# Mutating a nanobody against a bacterial YCII-related domain-containing protein

The starting design is a nanobody (VHH) directed at a bacterial YCII-related domain-containing protein.

Target sequence: MTRPTFLYVLRLAANLQQDSAWTDRERGLVGAHFQYLKAATEAGQVLLAGRTNEPLDKTFGLVIFEADDESAARRFMEGDPAVKAGVMLATLHPYAVALKR

Starting nanobody: QVQLVESGGGLVQAGGSLKVSCAASGRTRAILIMAWFRQAPGKEREFVSGILGVDVTKYADSVKGRFTISRDNTKNTVSLQMDSLKPEDTAVYYCAASNNPFAFLDQDEDYYYWGQGTQVTVSS

Structure prediction before any mutation:
């Protein structure tokens, strides 16, 4: 039985639109976020992670992944270091793959 | 606004080593990734190496094991140590940077700031 699919959408926290708000802490959390998704993709839990190809002020990240239920999906999303620390804001959506290659 | 200035290019014998460096200035605190791309005459620009923060790195297959990228956030510099150089490494090397928090390390469209390039020539 195929595990349910979910999607979370990522946007940079509003205060980090200002260059002066960035420190080594926030930069490190973006790095940890990348490693979190890389590991989950290698483990097969993340099906697709990417971002829109748009200007910086409109671009957003997107993670399509599997989890046993919505509660597990939320724990996965909130386990993302950038989401946990508030560097990125995330919204969780149940999702269905209609077509893929 | 971010400006990037490369240095350290030159002529080197095959098998030799060279280090290129790139200094970033301007609004650099939000610069999350920095990378090196290269372009040989008559070829498309290609990804060489990228670094997110100071420790998440990626290398093109053609340079893996020979090139090492490093970044010093205190000085806002990225460097590429190039060992075991081959004539095929001859190119203009470009420094690139991005403040896109979702950027890929190896996609040139994610890099918004580019240097003028430094020539590396490897003689046989």
């Amino acid at each position: 039985m195929t595990r349910p699919t979910f999607l979370y959408v990522l946007r940079l926290a509003a205060n980090l639109q200002q260059d002066s708000a960035w420190t080594d802490r926030e930069r490190g959390l973006v790095g940890a976020h990348f490693q979190y998704l890389k590991a989950a993709t290698e483990a097969g839990q993340v099906l697709l992670a990417g971002r829109t190809n748009e200007p910086l002020d409109k671009t957003f990240g997107l993670v399509i992944f599997e989890a046993d239920d919505e509660s597990a999906a939320r724990r996965f999303m909130e386990g993302d270091p950038a989401v946990k620390a508030g560097v990125m804001l995330a919204t969780l959506h149940p999702y269905a793959v209609a077509l893929k290659r | 606004q971010v400006q990037l200035v490369e240095s350290g290019g030159g002529l080197v014998q095959a098998g030799g080593s060279l280090k290129v460096s790139c200094a970033a200035s301007g609004r650099t605190r939000a610069i999350l990734i920095m990378a090196w791309f290269r372009q040989a005459p008559g070829k498309e620009r290609e990804f060489v190496s990228g670094i997110l923060g100071v420790d998440v790195t990626k290398y093109a297959d053609s340079v893996k094991g020979r090139f090492t990228i490093s970044r010093d956030n205190t000085k806002n510099t990225v460097s590429l140590q190039m060992d075991s150089l081959k004539p095929e490494d001859t190119a203009v090397y470009y420094c690139a940077a991005s403040n896109n928090p979702f950027a890929f390390l190896d996609q040139d469209e994610d890099y918004y700031y580019w240097g003028q390039g430094t020539q590396v020539t490897v003689s046989s």

All structures, and all gains, losses and neutral effects described here, come from computation rather than measurement. Numbering is sequential along each chain, not an antibody scheme, and residues belong to the nanobody unless labelled as the target's.

CDR1 lies against target D19, W22 and R27, with hydrogen bonds from R29 and the A30 backbone. In CDR2, L52 and V56 rest on the target helix carrying G31, F34 and Q35. CDR3 places F102 among target L10, R11, R51, T59, F60, G61 and M88, while D110 forms a salt bridge with target R51.

## Trial 1: T28Y + A30I

This CDR1 pair ranks worse than the starting design. Y28 packs against target D19, and I30 keeps alanine's contacts. However, nanobody R27 leaves target D19, and R29 loses its hydrogen bond to the target W22 backbone. The added bulk may displace the loop.

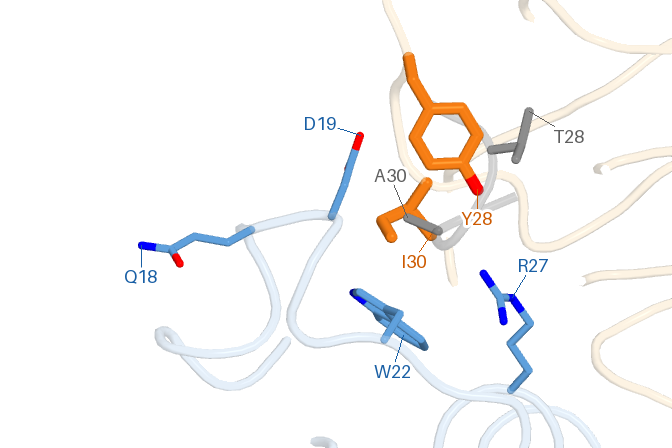
T28Y and A30I near target D19 and W22, with old side chains gray, new ones orange and target residues blue. The close-ups each come from a single predicted structure, whose polar contacts are dashed; only those that persist from model to model count as bonds in the text.

## Trial 2: I31W + L52E

Predicted binding is greatly reduced, and no reliable pose emerges. I31 in CDR1 only grazed target R27, whereas L52 packed against target G31 and F34. A charge on that nonpolar patch is plausibly costly, though the large tryptophan could also contribute.

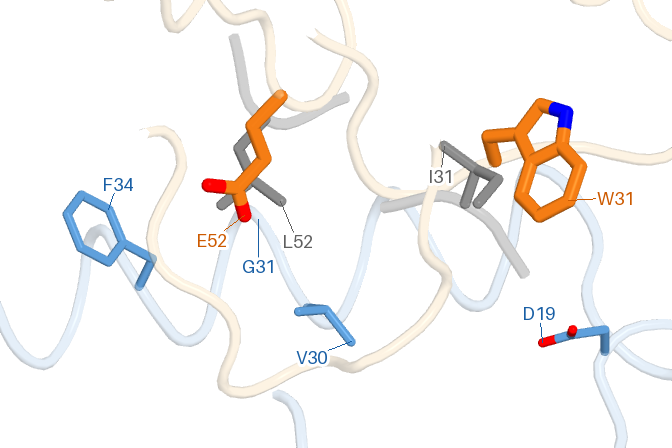
I31W and L52E with target D19, V30, G31 and F34.

## Trial 3: F102V + F104L

The variant ranks far worse and cannot be placed confidently. Both CDR3 rings give way to smaller aliphatic groups. Valine probably underfills the F102 pocket, but the replacement of F104, which lay against target G50 and R51, may matter too.

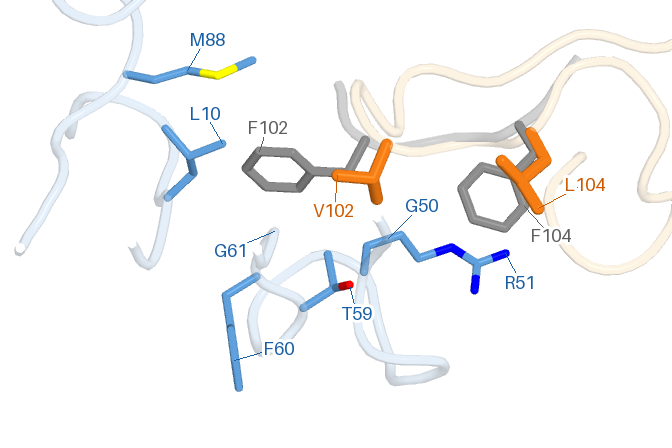
F102V and F104L overlaid on the earlier pose, near target L10, G50, R51 and M88.

## Trial 4: P101M + F102Y

These CDR3 mutations are predicted to bind worse despite new contacts. M101 reaches beyond target L12 to W22, V30 and M88, and Y102 hydrogen-bonds to target R51 and the target L10 backbone. Packing on target L10 and R11 disappears, as does N100's contact with target L56. Losing proline's rigidity or burying a hydroxyl could outweigh the gains.

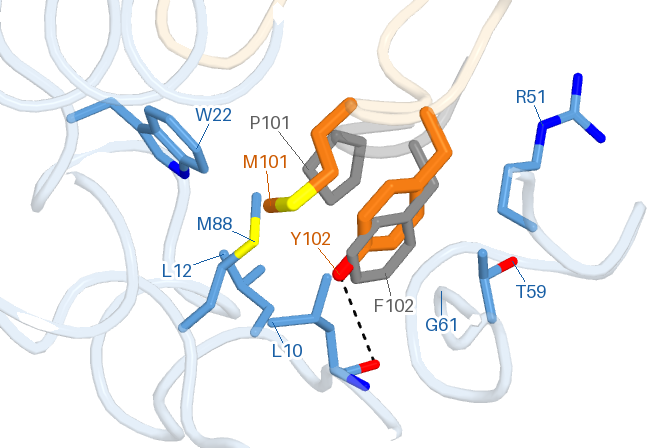
P101M and F102Y with target L10, L12, W22, R51 and M88.

## Trial 5: L32K + F102N

By the model, this variant is much less likely to bind, and its pose is uncertain. L32 in CDR1 packed against target W22 and R27. Lysine would bring positive charge near that arginine, while asparagine offers little of F102's hydrophobic surface.

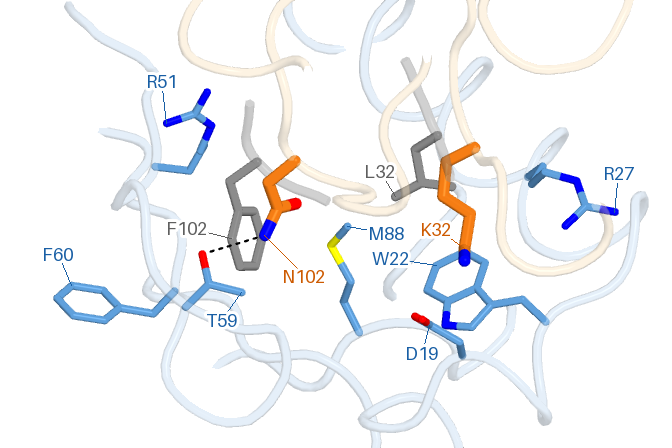
L32K and F102N with target W22, R27, R51 and F60.

## Trial 6: V56A + Y112E

This pair ranks worse. A56 touches target G31 instead of F34 and Q35, and in CDR3 both position 112 and N100 lose target L56. Gains elsewhere, including a hydrogen bond from the F102 backbone to target R51, apparently do not make up for the lost packing.

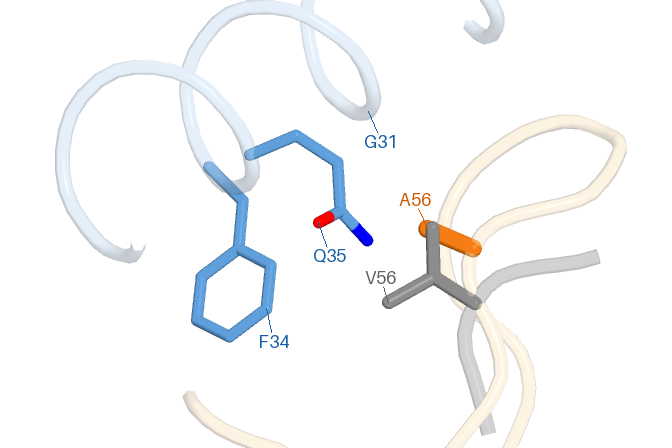
V56A with target G31, F34 and Q35.

## Trial 7: R29G + F102Y

Predicted binding is sharply reduced, with no dependable pose. Glycine removes the arginine side chain that lay against target D19 and W22, and may loosen CDR1. Because Y102 allowed a pose in trial 4, suspicion falls on R29G, although it is not tested alone.

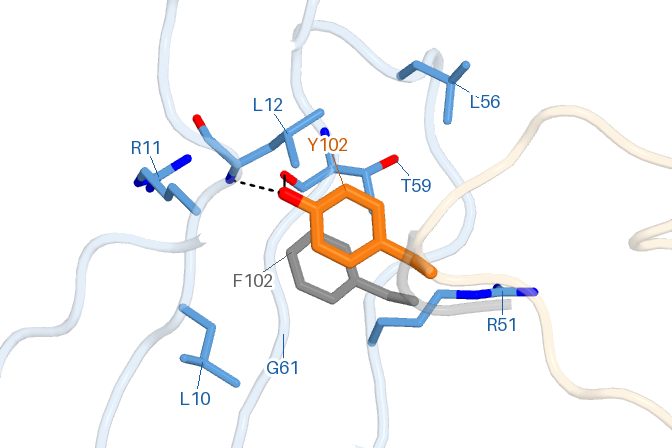
F102Y with target L10, R11, R51 and T59.

## Trial 8: V54L + N99R

The variant is predicted to bind better and becomes the running best. In CDR2, the longer L54 reaches target D24 and G28, where valine made no stable contact. In CDR3, N99 only brushed target L56, but R99 forms a salt bridge with target D19. Either addition could explain the gain, and both carry forward.

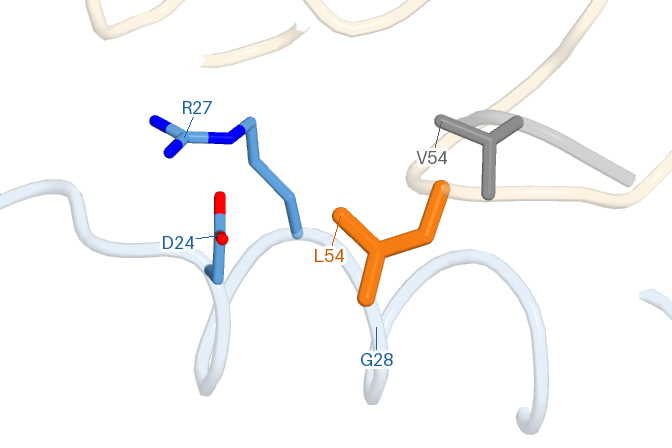
V54L with target D24, R27 and G28.

## Trial 9: V56A + L105Q

This combination ranks below the running best. A56 retains target G31 and Q35 but loses F34, while CDR3 position 105 has no lasting contact before or after. The lost hydrophobic packing is the likelier cause, even though L52 gains target V30.

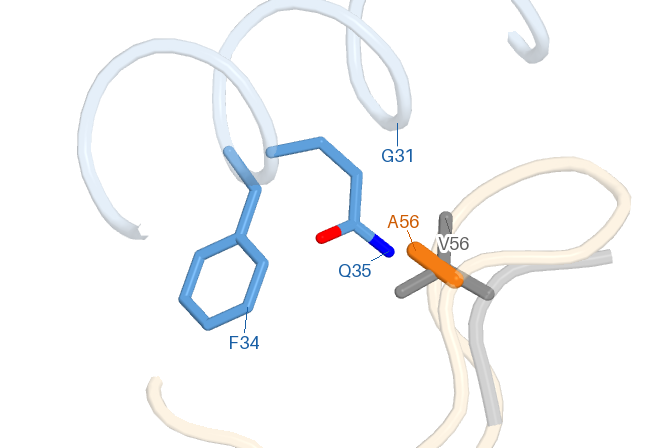
V56A beside target G31, F34 and Q35.

## Trial 10: G53A + L54H

The model finds this CDR2 variant less likely to bind. H54 gives up leucine's packing on target D24 and G28, and A53 makes no stable contact where glycine skimmed target R27. The loop seems to fit this helix less well.

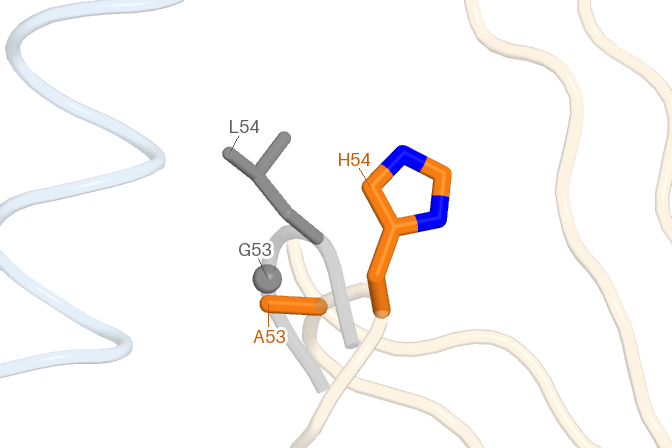
G53A and L54H, with the old binder overlaid on the new pose and no target residue close enough to draw.

## Trial 11: A30G + I33L

Predicted binding is improved, and both CDR1 mutations join the running best. G30 keeps the backbone hydrogen bond to target D19 but sheds alanine's packing on target D19 and W22. Position 33 stays without steady contact. The contacts do not explain the gain, which might reflect a more relaxed loop.

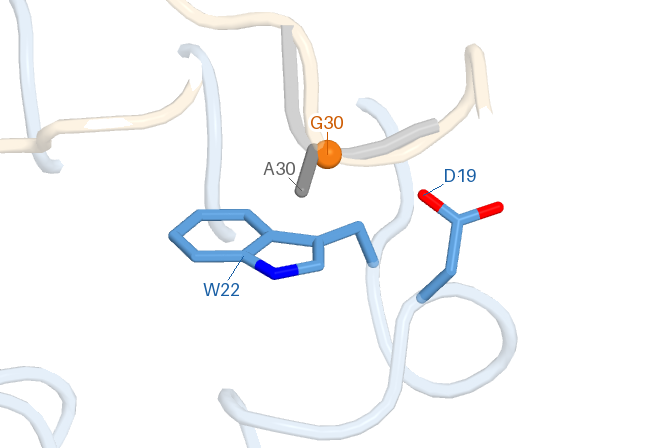
A30G with target D19 and W22.

## Trial 12: V56A + N100D

The pair is predicted to bind worse. D100 in CDR3 forms a salt bridge with target R51, which asparagine hardly touched, but A56 again loses target F34. That loss accompanies every V56A variant, suggesting that valine's extra methyl groups matter.

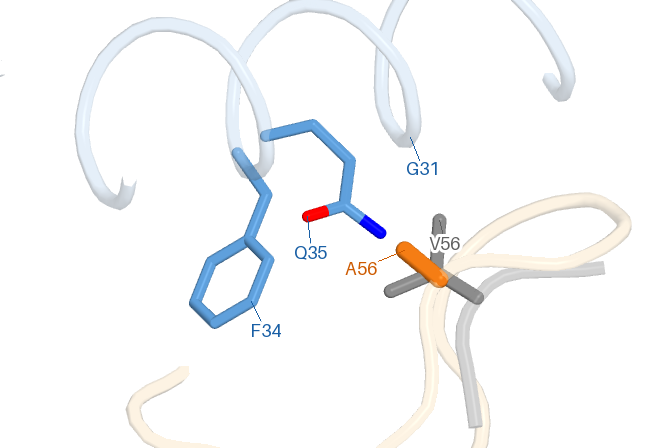
V56A near target G31, F34 and Q35.

## Trial 13: F102I + Y112R

This variant ranks far worse. I102 packs against target R51, F60 and M88 and hydrogen-bonds to R51 through its backbone, but loses target L10, R11, T59 and G61. Position 112 was already peripheral, so an incompletely filled pocket is the more plausible cause.

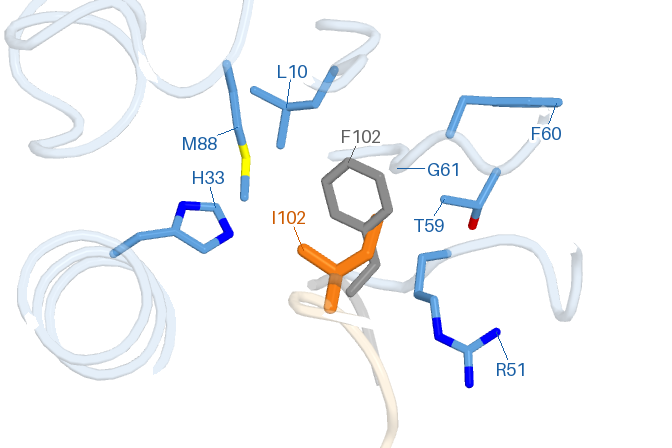
F102I with target L10, R51, T59, F60, G61 and M88.

## Trial 14: A103G + Y112D

The variant ranks better and becomes the running best with both CDR3 mutations. G103 only grazes target F34, and D112 lacks even tyrosine's faint contact with target E54. The effect appears indirect: N100 now packs on target R51 and T59 and hydrogen-bonds to T59, while D110 loses its salt bridge. Glycine may let the loop settle differently.

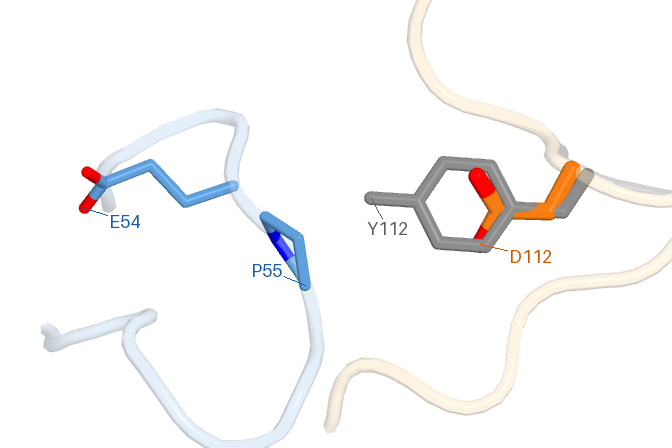
Y112D with target E54 and P55.

## Trial 15: G53D + L105F

Predicted binding is reduced. D53 packs against target R27 and G28, while neighbouring L54 trades target D24 and R27 for A32, suggesting crowding in CDR2. F105 contacts target F34 where leucine met R51. D110 regains its salt bridge, but N100 loses packing on target T59.

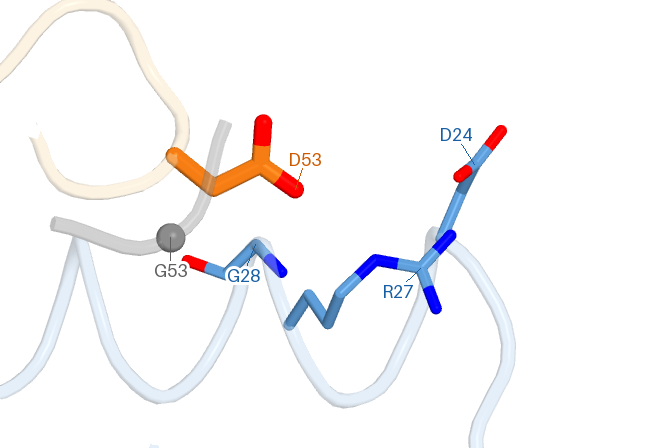
G53D with target D24, R27 and G28.

## Trial 16: N100V + P101N

This CDR3 variant is predicted to bind much worse. Valine's side chain cannot hydrogen-bond to target T59, and N101 only skims target L12 and V30, where proline packed. F102 also loses target R11, T59 and its hydrogen bond to target R51, so these neighbours probably help position the ring.

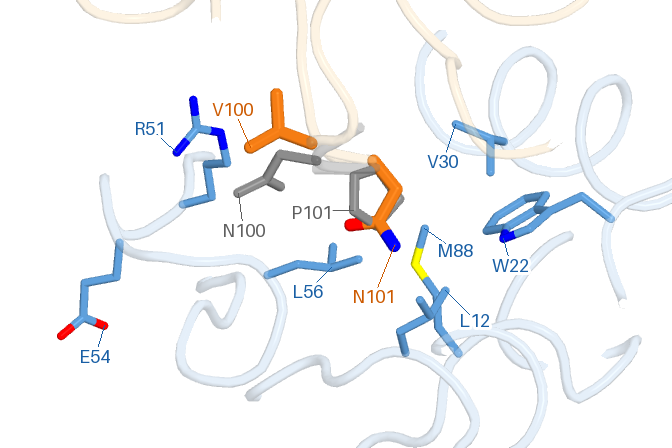
N100V and P101N with target L12, V30, R51 and M88.

## Trial 17: L54F + S98A

The pair ranks worse. F54 meets the same target residues as leucine: D24, R27 and G28. In CDR3, A98 loses serine's marginal contact with target R51, and the F102 backbone no longer hydrogen-bonds to that arginine. The serine hydroxyl may support the loop, though a poorer fit of F54 is also possible.

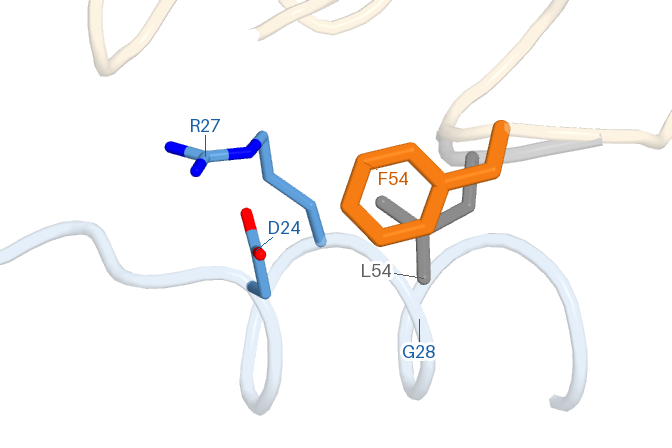
L54F with target D24, R27 and G28.

## Trial 18: L32Y + F102I

By the model, binding is far less likely, and no credible pose remains. I102 again removes the aromatic ring. Since it still allowed a pose in trial 13, tyrosine may add to the damage by crowding target W22, R27 and V30, where L32 fitted.

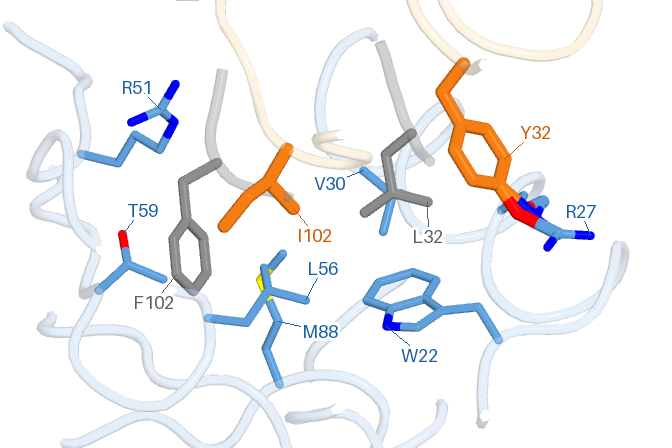
L32Y and F102I with target W22, R27, V30, R51 and M88.

## The final design and the target's preferences

The overall best comes from trial 14 and carries A30G + I33L + V54L + N99R + A103G + Y112D. It ranks far better than the start, with a confidently predicted interface.

Final nanobody: QVQLVESGGGLVQAGGSLKVSCAASGRTRGILLMAWFRQAPGKEREFVSGILGLDVTKYADSVKGRFTISRDNTKNTVSLQMDSLKPEDTAVYYCAASRNPFGFLDQDEDYDYWGQGTQVTVSS

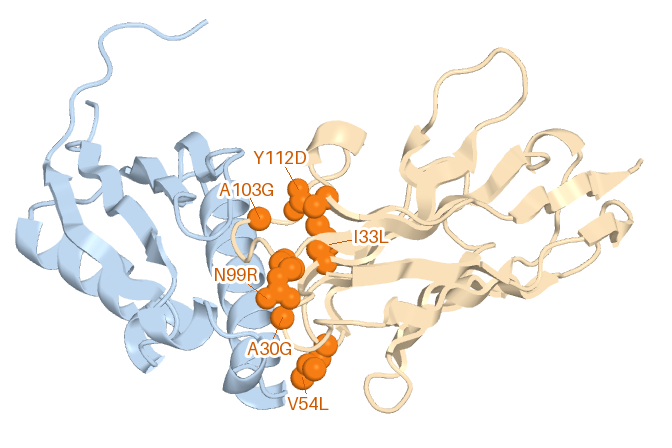
The final complex, with the target pale blue, the nanobody pale orange and side chains that differ from the start as orange spheres.

Because mutations come in pairs, individual preferences remain inferences. The predictions favor phenylalanine at 102, in the pocket around target L10, F60 and M88, supported by rigid P101 and hydrogen-bonding N100. Along the target helix from D24 to Q35, they favor medium aliphatic side chains: L32, L52, L54 and V56. Around target D19, they favor R29, a salt bridge from R99 and a backbone hydrogen bond from G30. Glycine also appears to suit positions 53 and 103.

The predictions argue against smaller or more polar residues at 102, charge at 32 or 52, trimming V56, and added bulk at 30 or 53. An extra contact or salt bridge is not enough when the packing around it deteriorates.